Our target was a mycobacterial chorismate mutase domain-containing protein, with this sequence: MGSCRQRLDQLDTAMIAVIAQRMRLCAEIAELKRKENIPMMQPHRLDHVRAKSIKEGRKLGLDKAFVERLIDVITQESCRLEDVIIGDDGTRS

We started from this 94-residue minibinder: MSIANRLLARLTSEAIDKVKEERRRRRRAPRRERREIEQVEESLETILEAVENEDDVTDDLFSDFFQSAAKTDNITLLTIAGALYLNYLTVLML

This is the structural model for those sequences.
């Protein structure tokens, strides 16, 4: 009874779990940046990652615009988390 | 070794451990499936060596690994590869 529905459920669950793990790593990296006074994420690094994601997605047959929207959502949340951990939002030096 | 490469080495090593666990779980599986797991393990060990040596080809190795692993029917391998690739992207933002 390994149906297409069951396969999609497994993929959806894995996707959410991987994204959650990614956000935990983002938090770990943000804390490292705070401790070592490393600057917040720079636009050039975001552009690099965005371009890389588009290139990899196209190789896998994914639509460019779809990959752009997907990675933008993920990186926006990563930047929000980094800002909360490192930035001035509720922390005073 | 750079902070980025230390993180990548840790993440890649953790992925290798998970693949070894999957290899042990699937030791009775058909040969084709067992060989697929072994090939993923070898690819990750090559990546780990490149990361530890700060080799210029590291990015190419991650790309090749991700493209190959994206085609697997093994959901556990796909999850390991996806997690490693997304974490690699996160380290690139460091």
């Amino acid at each position: 009874m390994g149906s297409c529905r069951q396969r999609l459920d497994q993929l959806d669950t894995a996707m959410i779990a991987v994204i959650a793990q990614r956000m935990r790593l983002c938090a770990e990296i943000a804390e490292l940046k705070r401790k070592e006074n490393i600057p917040m994420m720079q636009p050039h690094r975001l552009d690099h990652v965005r371009a890389k994601s588009i290139k990899e997605g196209r190789k896998l047959g994914l639509d460019k615009a779809f990959v752009e929207r997907l990675i933008d959502v993920i990186t926006q949340e990563s930047c929000r988390l980094e800002d909360v951990i490192i930035g001035d939002d509720g922390t005073r030096s | 070794m750079s902070i980025a490469n230390r993180l990548l080495a840790r993440l890649t090593s953790e992925a290798i451990d998970k693949v070894k666990e999957e290899r042990r779980r699937r030791r009775r599986a058909p040969r084709r499936e067992r060989r697929e797991i072994e090939q993923v393990e070898e690819s990750l060990e090559t990546i780990l060596e490149a990361v530890e040596n700060e080799d210029d080809v590291t990015d190419d190795l991650f790309s090749d690994f991700f493209q190959s692993a994206a085609k697997t029917d093994n959901i556990t391998l796909l999850t390991i590869a996806g997690a490693l690739y997304l974490n690699y992207l996160t380290v690139l933002m460091l």

The site was almost entirely helical. Binder helix 4 ran along the target's L11, V18, R22 and L25 and reached its V49 and K52. Helix 3 faced the target's E56, K59 and L60, while helix 1 met its E28 and I29. Every structure and binding effect here was computed, and would need experiments to confirm it. At each step the binder was mutated and compared with the parent sequence, meaning the best design up to that point.

We began with G82Y, which was expected to weaken binding severely. The glycine, in helix 4, had only grazed the target's V18, and the tyrosine lay against it. That added contact did not pay off, perhaps because there was too little room for a ring between the helices.

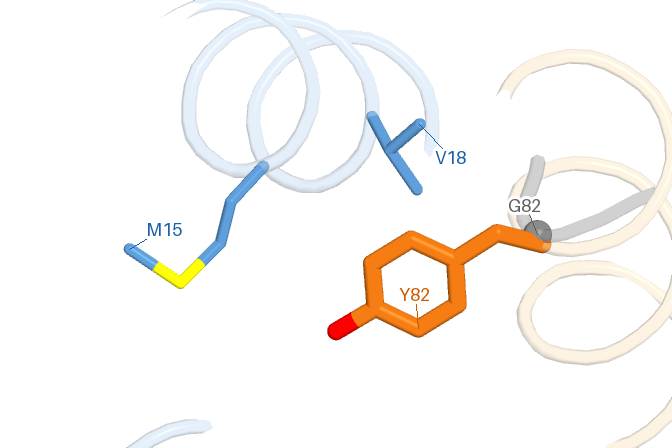
G82Y beside the target's M15 and V18, with the old side chain gray, the new one orange and target residues blue. In every panel, a dashed line is a polar contact in that particular model; only those that persist from model to model count as bonds in the text.

D73S/L89Y, compared with the parent sequence, produced far looser predicted binding. D73, in a loop, had been at the fringe of the target's R7, while L89 in helix 4 had rested on its V49 and K52. The variant could not be placed on the target with any confidence. Crowding by the tyrosine was a plausible cause, but the two mutations were not separated.

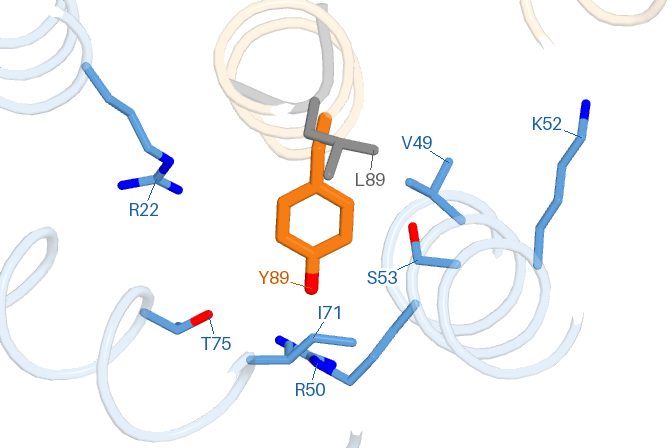
L89Y with the target's R22, V49, R50, K52, S53, I71 and T75.

The L78I variant showed essentially unchanged binding in the model. This helix 4 residue traded a glancing contact with the target's L11 for an equally faint one with its R7. Small gains and losses elsewhere seemed to cancel, and we kept the leucine.

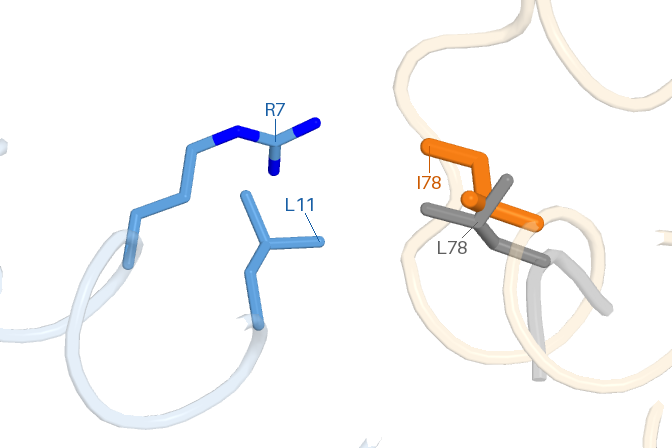
L78I near the target's R7 and L11.

If N87L were tested, it should come out ahead of the parent sequence, according to the prediction. The asparagine in helix 4 had leaned on the target's L25, and leucine extended that contact to Q21 and R22. A nonpolar side chain probably suited L25 and the carbon stems of those neighbours better than an amide did. Elsewhere, binder D59 gained a salt bridge to the target's K52. N87L was carried forward.

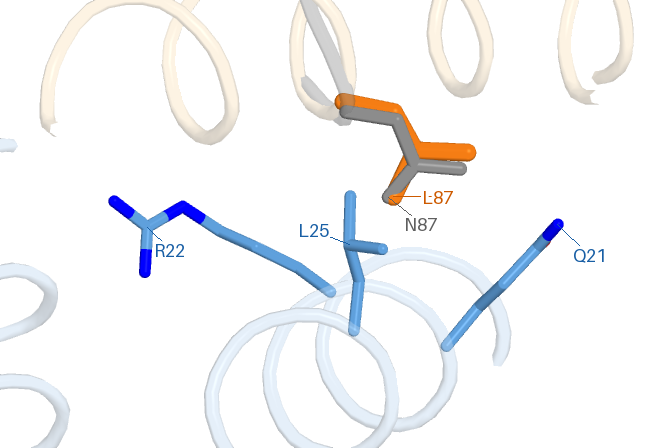
N87L with the target's Q21, R22 and L25.

Introducing T72S/G82A was predicted to raise binding to the target. Loop residue 72 stayed just within reach of the target's R7, and residue 82 still only brushed its V18, so the direct contacts explained little. Alanine may have steadied helix 4 without the bulk of tyrosine, though neither mutation was tried alone. Both joined the parent sequence.

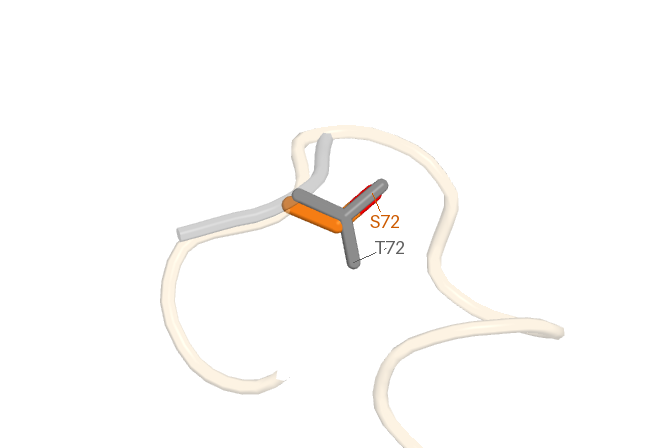
T72S, with no target residue close enough to be drawn.

Next came D73E/A81G/L86E, which was expected to improve binding. Residue 73 kept a backbone hydrogen bond to the target's R7, and residue 81 in helix 4 had no lasting target contact either way. Further along that helix, glutamate preserved the leucine's contacts with the target's V18 and R22 and added a salt bridge to that arginine. This was the most visible explanation, but the credit belonged to the set, and all three were carried forward.

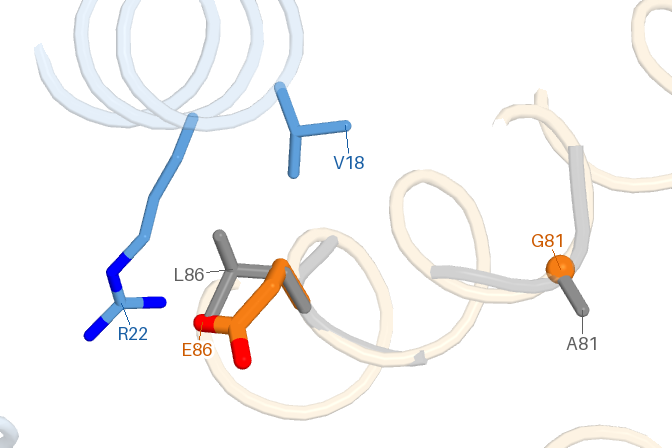
L86E and A81G, with the target's V18 and R22.

T90K, set against this new parent sequence, produced much looser binding in the calculation. The threonine in helix 4 had hydrogen-bonded to the target's R22 while nestling against L25 and C26. Lysine reached the target's I29 and formed a salt bridge with its E82, but gave up the hydrogen bond, and binder E86 lost its close fit against R22. A long, positive side chain may have unsettled the arrangement around that arginine.

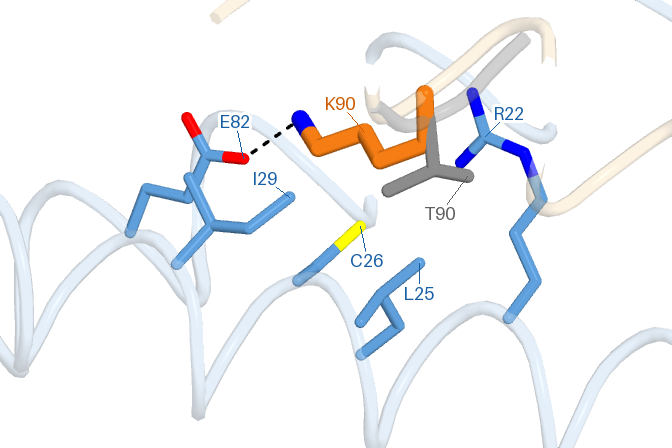
T90K among the target's R22, L25, C26, I29 and E82.

The Q67P variant showed far poorer predicted binding. From helix 3, glutamine had hydrogen-bonded to both the backbone and the side chain of the target's E56, and lain across K59 and L60. Proline scarcely reached any of them, and the binder's S63–K59 hydrogen bond and D59–K52 salt bridge to the target went too. Proline lacks a hydrogen-bond donor and may also have distorted the helix.

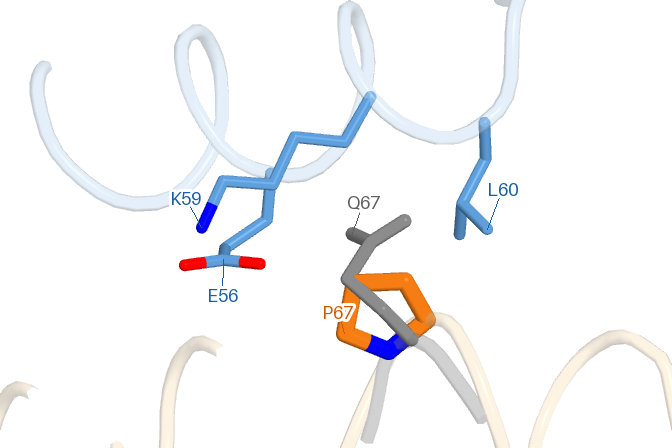
Q67P facing the target's E56, K59 and L60.

If L89N were tested, we would expect it to fall behind the parent sequence. Leucine had spanned the target's V49 and K52, whereas asparagine kept only V49. The hold of binder E86 and T90 on the target's R22 also loosened. This spot appeared to need leucine's nonpolar surface, which a short amide could not supply.

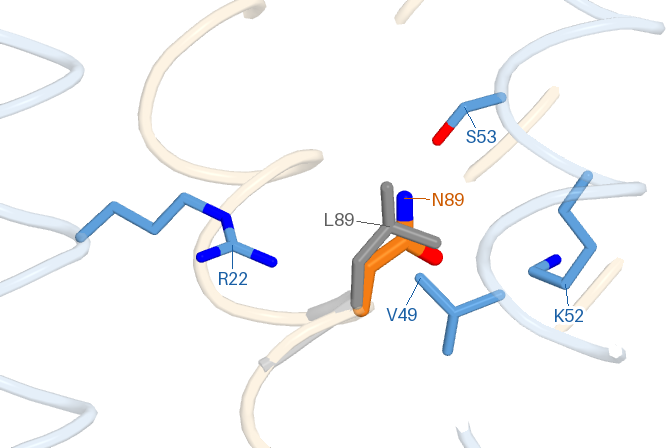
L89N with the target's R22, V49, K52 and S53.

Introducing L7H lowered the computed binding. The leucine in helix 1 had made a hydrophobic contact with the target's I29, and the more polar histidine left it for a faint touch on L32. Binder T90 also lost its hydrogen bond to the target's R22, and M93 its contact with L46, suggesting that helix 1 helped seat the end of helix 4.

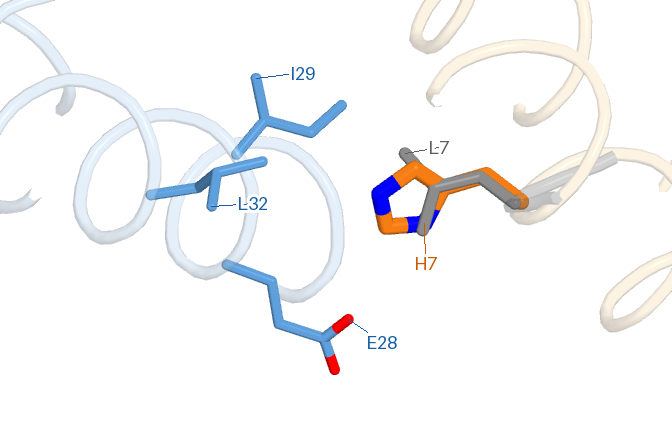
L7H near the target's E28, I29 and L32.

Q67K was expected to weaken binding sharply. The glutamine's hydrogen bonds to the target's E56 disappeared, and the lysine put a positive charge close to the target's K59, which lost its hydrogen bond with binder S63. Lysine is comfortable in helices, so this result and the proline together pointed to the glutamine's own interactions as what mattered.

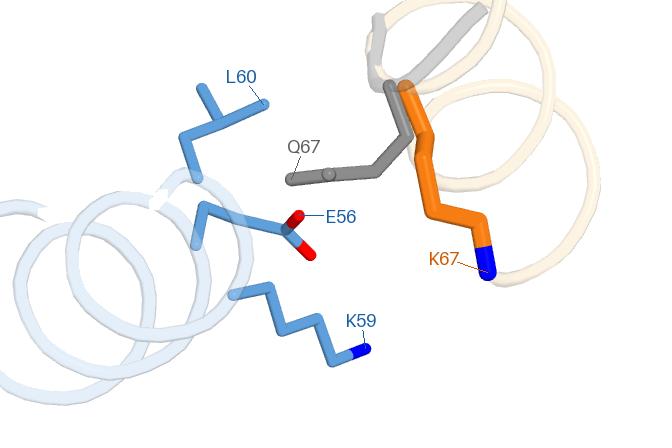
Q67K beside the target's E56, K59 and L60.

D59W/E86D produced far looser modelled binding than the parent sequence. In helix 3, tryptophan replaced the salt bridge to the target's K52 with simple surface contact. The shorter acid at 86 still touched the target's V18 and paired with its R22. The lost charge pair at 59 was the more obvious suspect, although a cost from the aspartate could not be excluded.

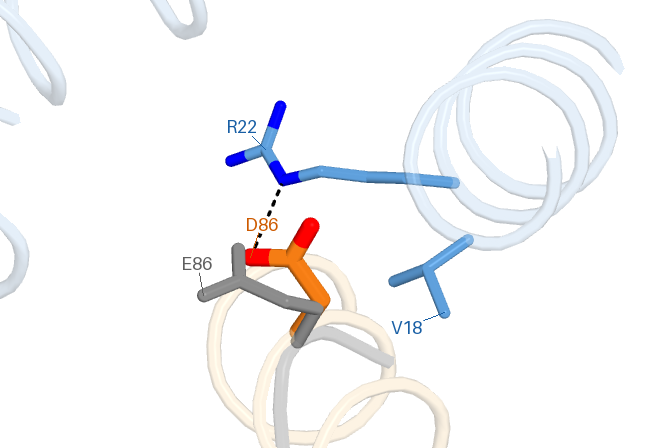
E86D with the target's V18 and R22.

The L7R/I75M variant showed much poorer binding in the prediction. Methionine, in helix 4, retained the isoleucine's contacts with the target's Q10 and L11. Arginine, like histidine before it, abandoned the target's I29, with the same losses at binder T90 and M93. This time binder R10 also lost its salt bridge to the target's E28. The pattern implicated position 7 without clearing the methionine.

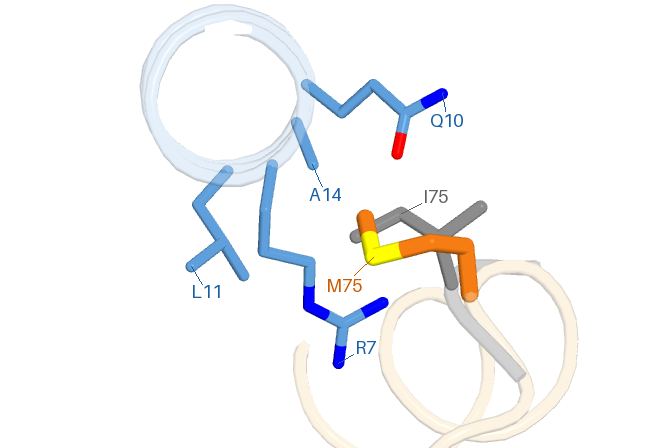
I75M with the target's R7, Q10, L11 and A14.

If S63Y/Y85K/L87M were tested, the model would put it far behind the parent sequence. S63 in helix 3 had hydrogen-bonded to the target's E56 and K59, whereas tyrosine merely lay on K52 and E56. Lysine at 85, in helix 4, still touched E56, and methionine at 87 kept the target's L25 but not Q21. Binder F66 lost its contacts with E56 and L60, and Q67 its bond to the E56 backbone. The tyrosine may have pushed helix 3 away, but any of the three could have contributed.

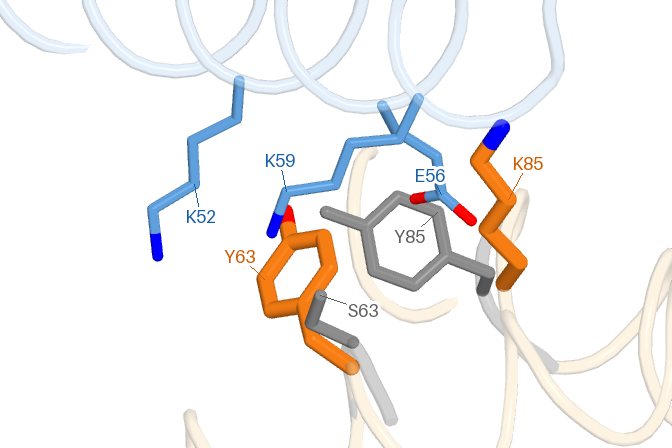
S63Y and Y85K with the target's K52, E56 and K59.

Introducing A70S was predicted to leave binding about intact. Both small side chains sat against the target's L60 from helix 3, so the hydroxyl seemed to be tolerated. Binder S72 gained a backbone hydrogen bond to the target's R7 with no clear benefit, and the alanine stayed.

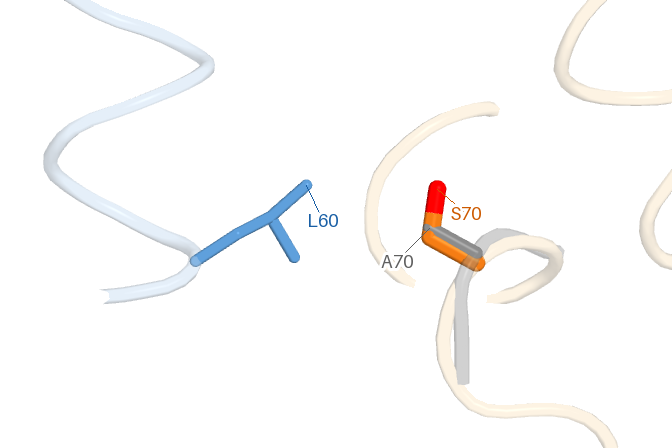
A70S next to the target's L60.

K71Y/L94E was expected to weaken binding. Tyrosine, in helix 3, made fuller contact with the target's L60 than lysine had. At the binder's C terminus, glutamate kept the leucine's contacts with the target's I29 and K33, adding a salt bridge to K33 and a backbone hydrogen bond to R45. But it also approached the target's negatively charged E82, while binder L92 lost its own backbone bond to R45 and E86 its close fit against R22. Repulsion may have outweighed the gains, though the tyrosine's share was unknown.

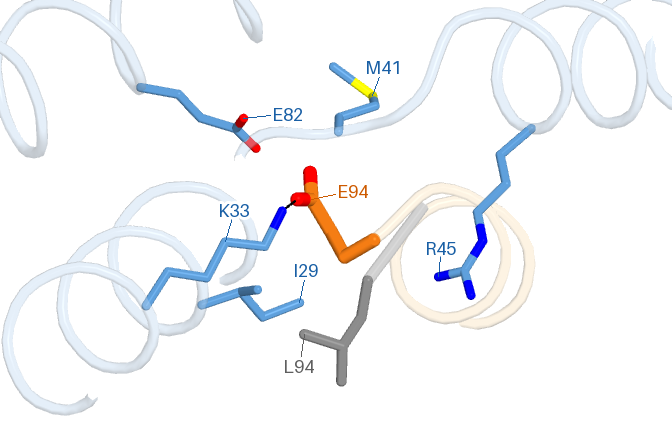
L94E among the target's I29, K33, M41, R45 and E82.

The best design overall therefore carried T72S/D73E/A81G/G82A/L86E/N87L. It had a confidently modelled interface and was predicted to bind far better than the starting design.

Here is its sequence: MSIANRLLARLTSEAIDKVKEERRRRRRAPRRERREIEQVEESLETILEAVENEDDVTDDLFSDFFQSAAKSENITLLTIGAALYELYLTVLML

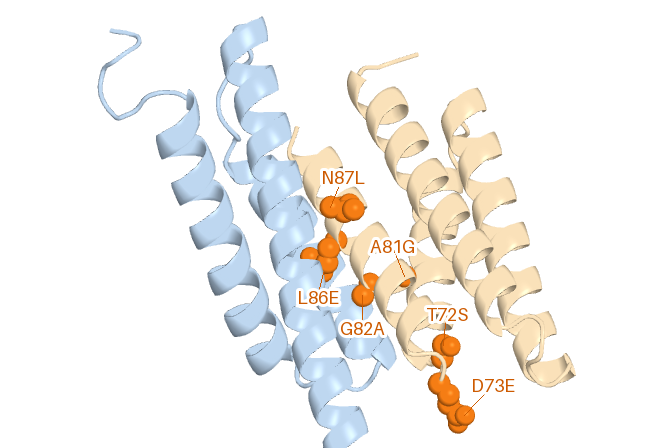
The final complex, with the target pale blue, the binder pale orange and the side chains that differ from the start as orange spheres.

So what did this target want from a binder? The predictions favored a largely nonpolar face on helix 4, with leucine at 87 against the target's L25 and leucine at 89 across its V49 and K52. Binder I75 and M93 completed that face, although neither was tested alone. Around the target's R22, the preferred arrangement had threonine at 90 for a hydrogen bond and glutamate at 86 for a salt bridge, the latter supported only as part of a group. From helix 1, leucine at 7 was favored for covering the target's I29.

On helix 3, the predictions favored polar partners. Glutamine at 67, bonded to the target's E56, had the clearest support. Serine at 63 and aspartate at 59, facing the target's K59 and K52, also looked worth keeping, while positions 70 and 78 tolerated conservative swaps.

The predictions argued against a large ring at 82, proline at 67, lysine at 67 or 90, and the polar replacements tried at 7 and 89. They also suggested caution with an acid at 94, near the target's E82. The favored designs added contacts while preserving the hydrogen bonds to the target's R22 and E56, and a new salt bridge alone was no guarantee of better predicted binding.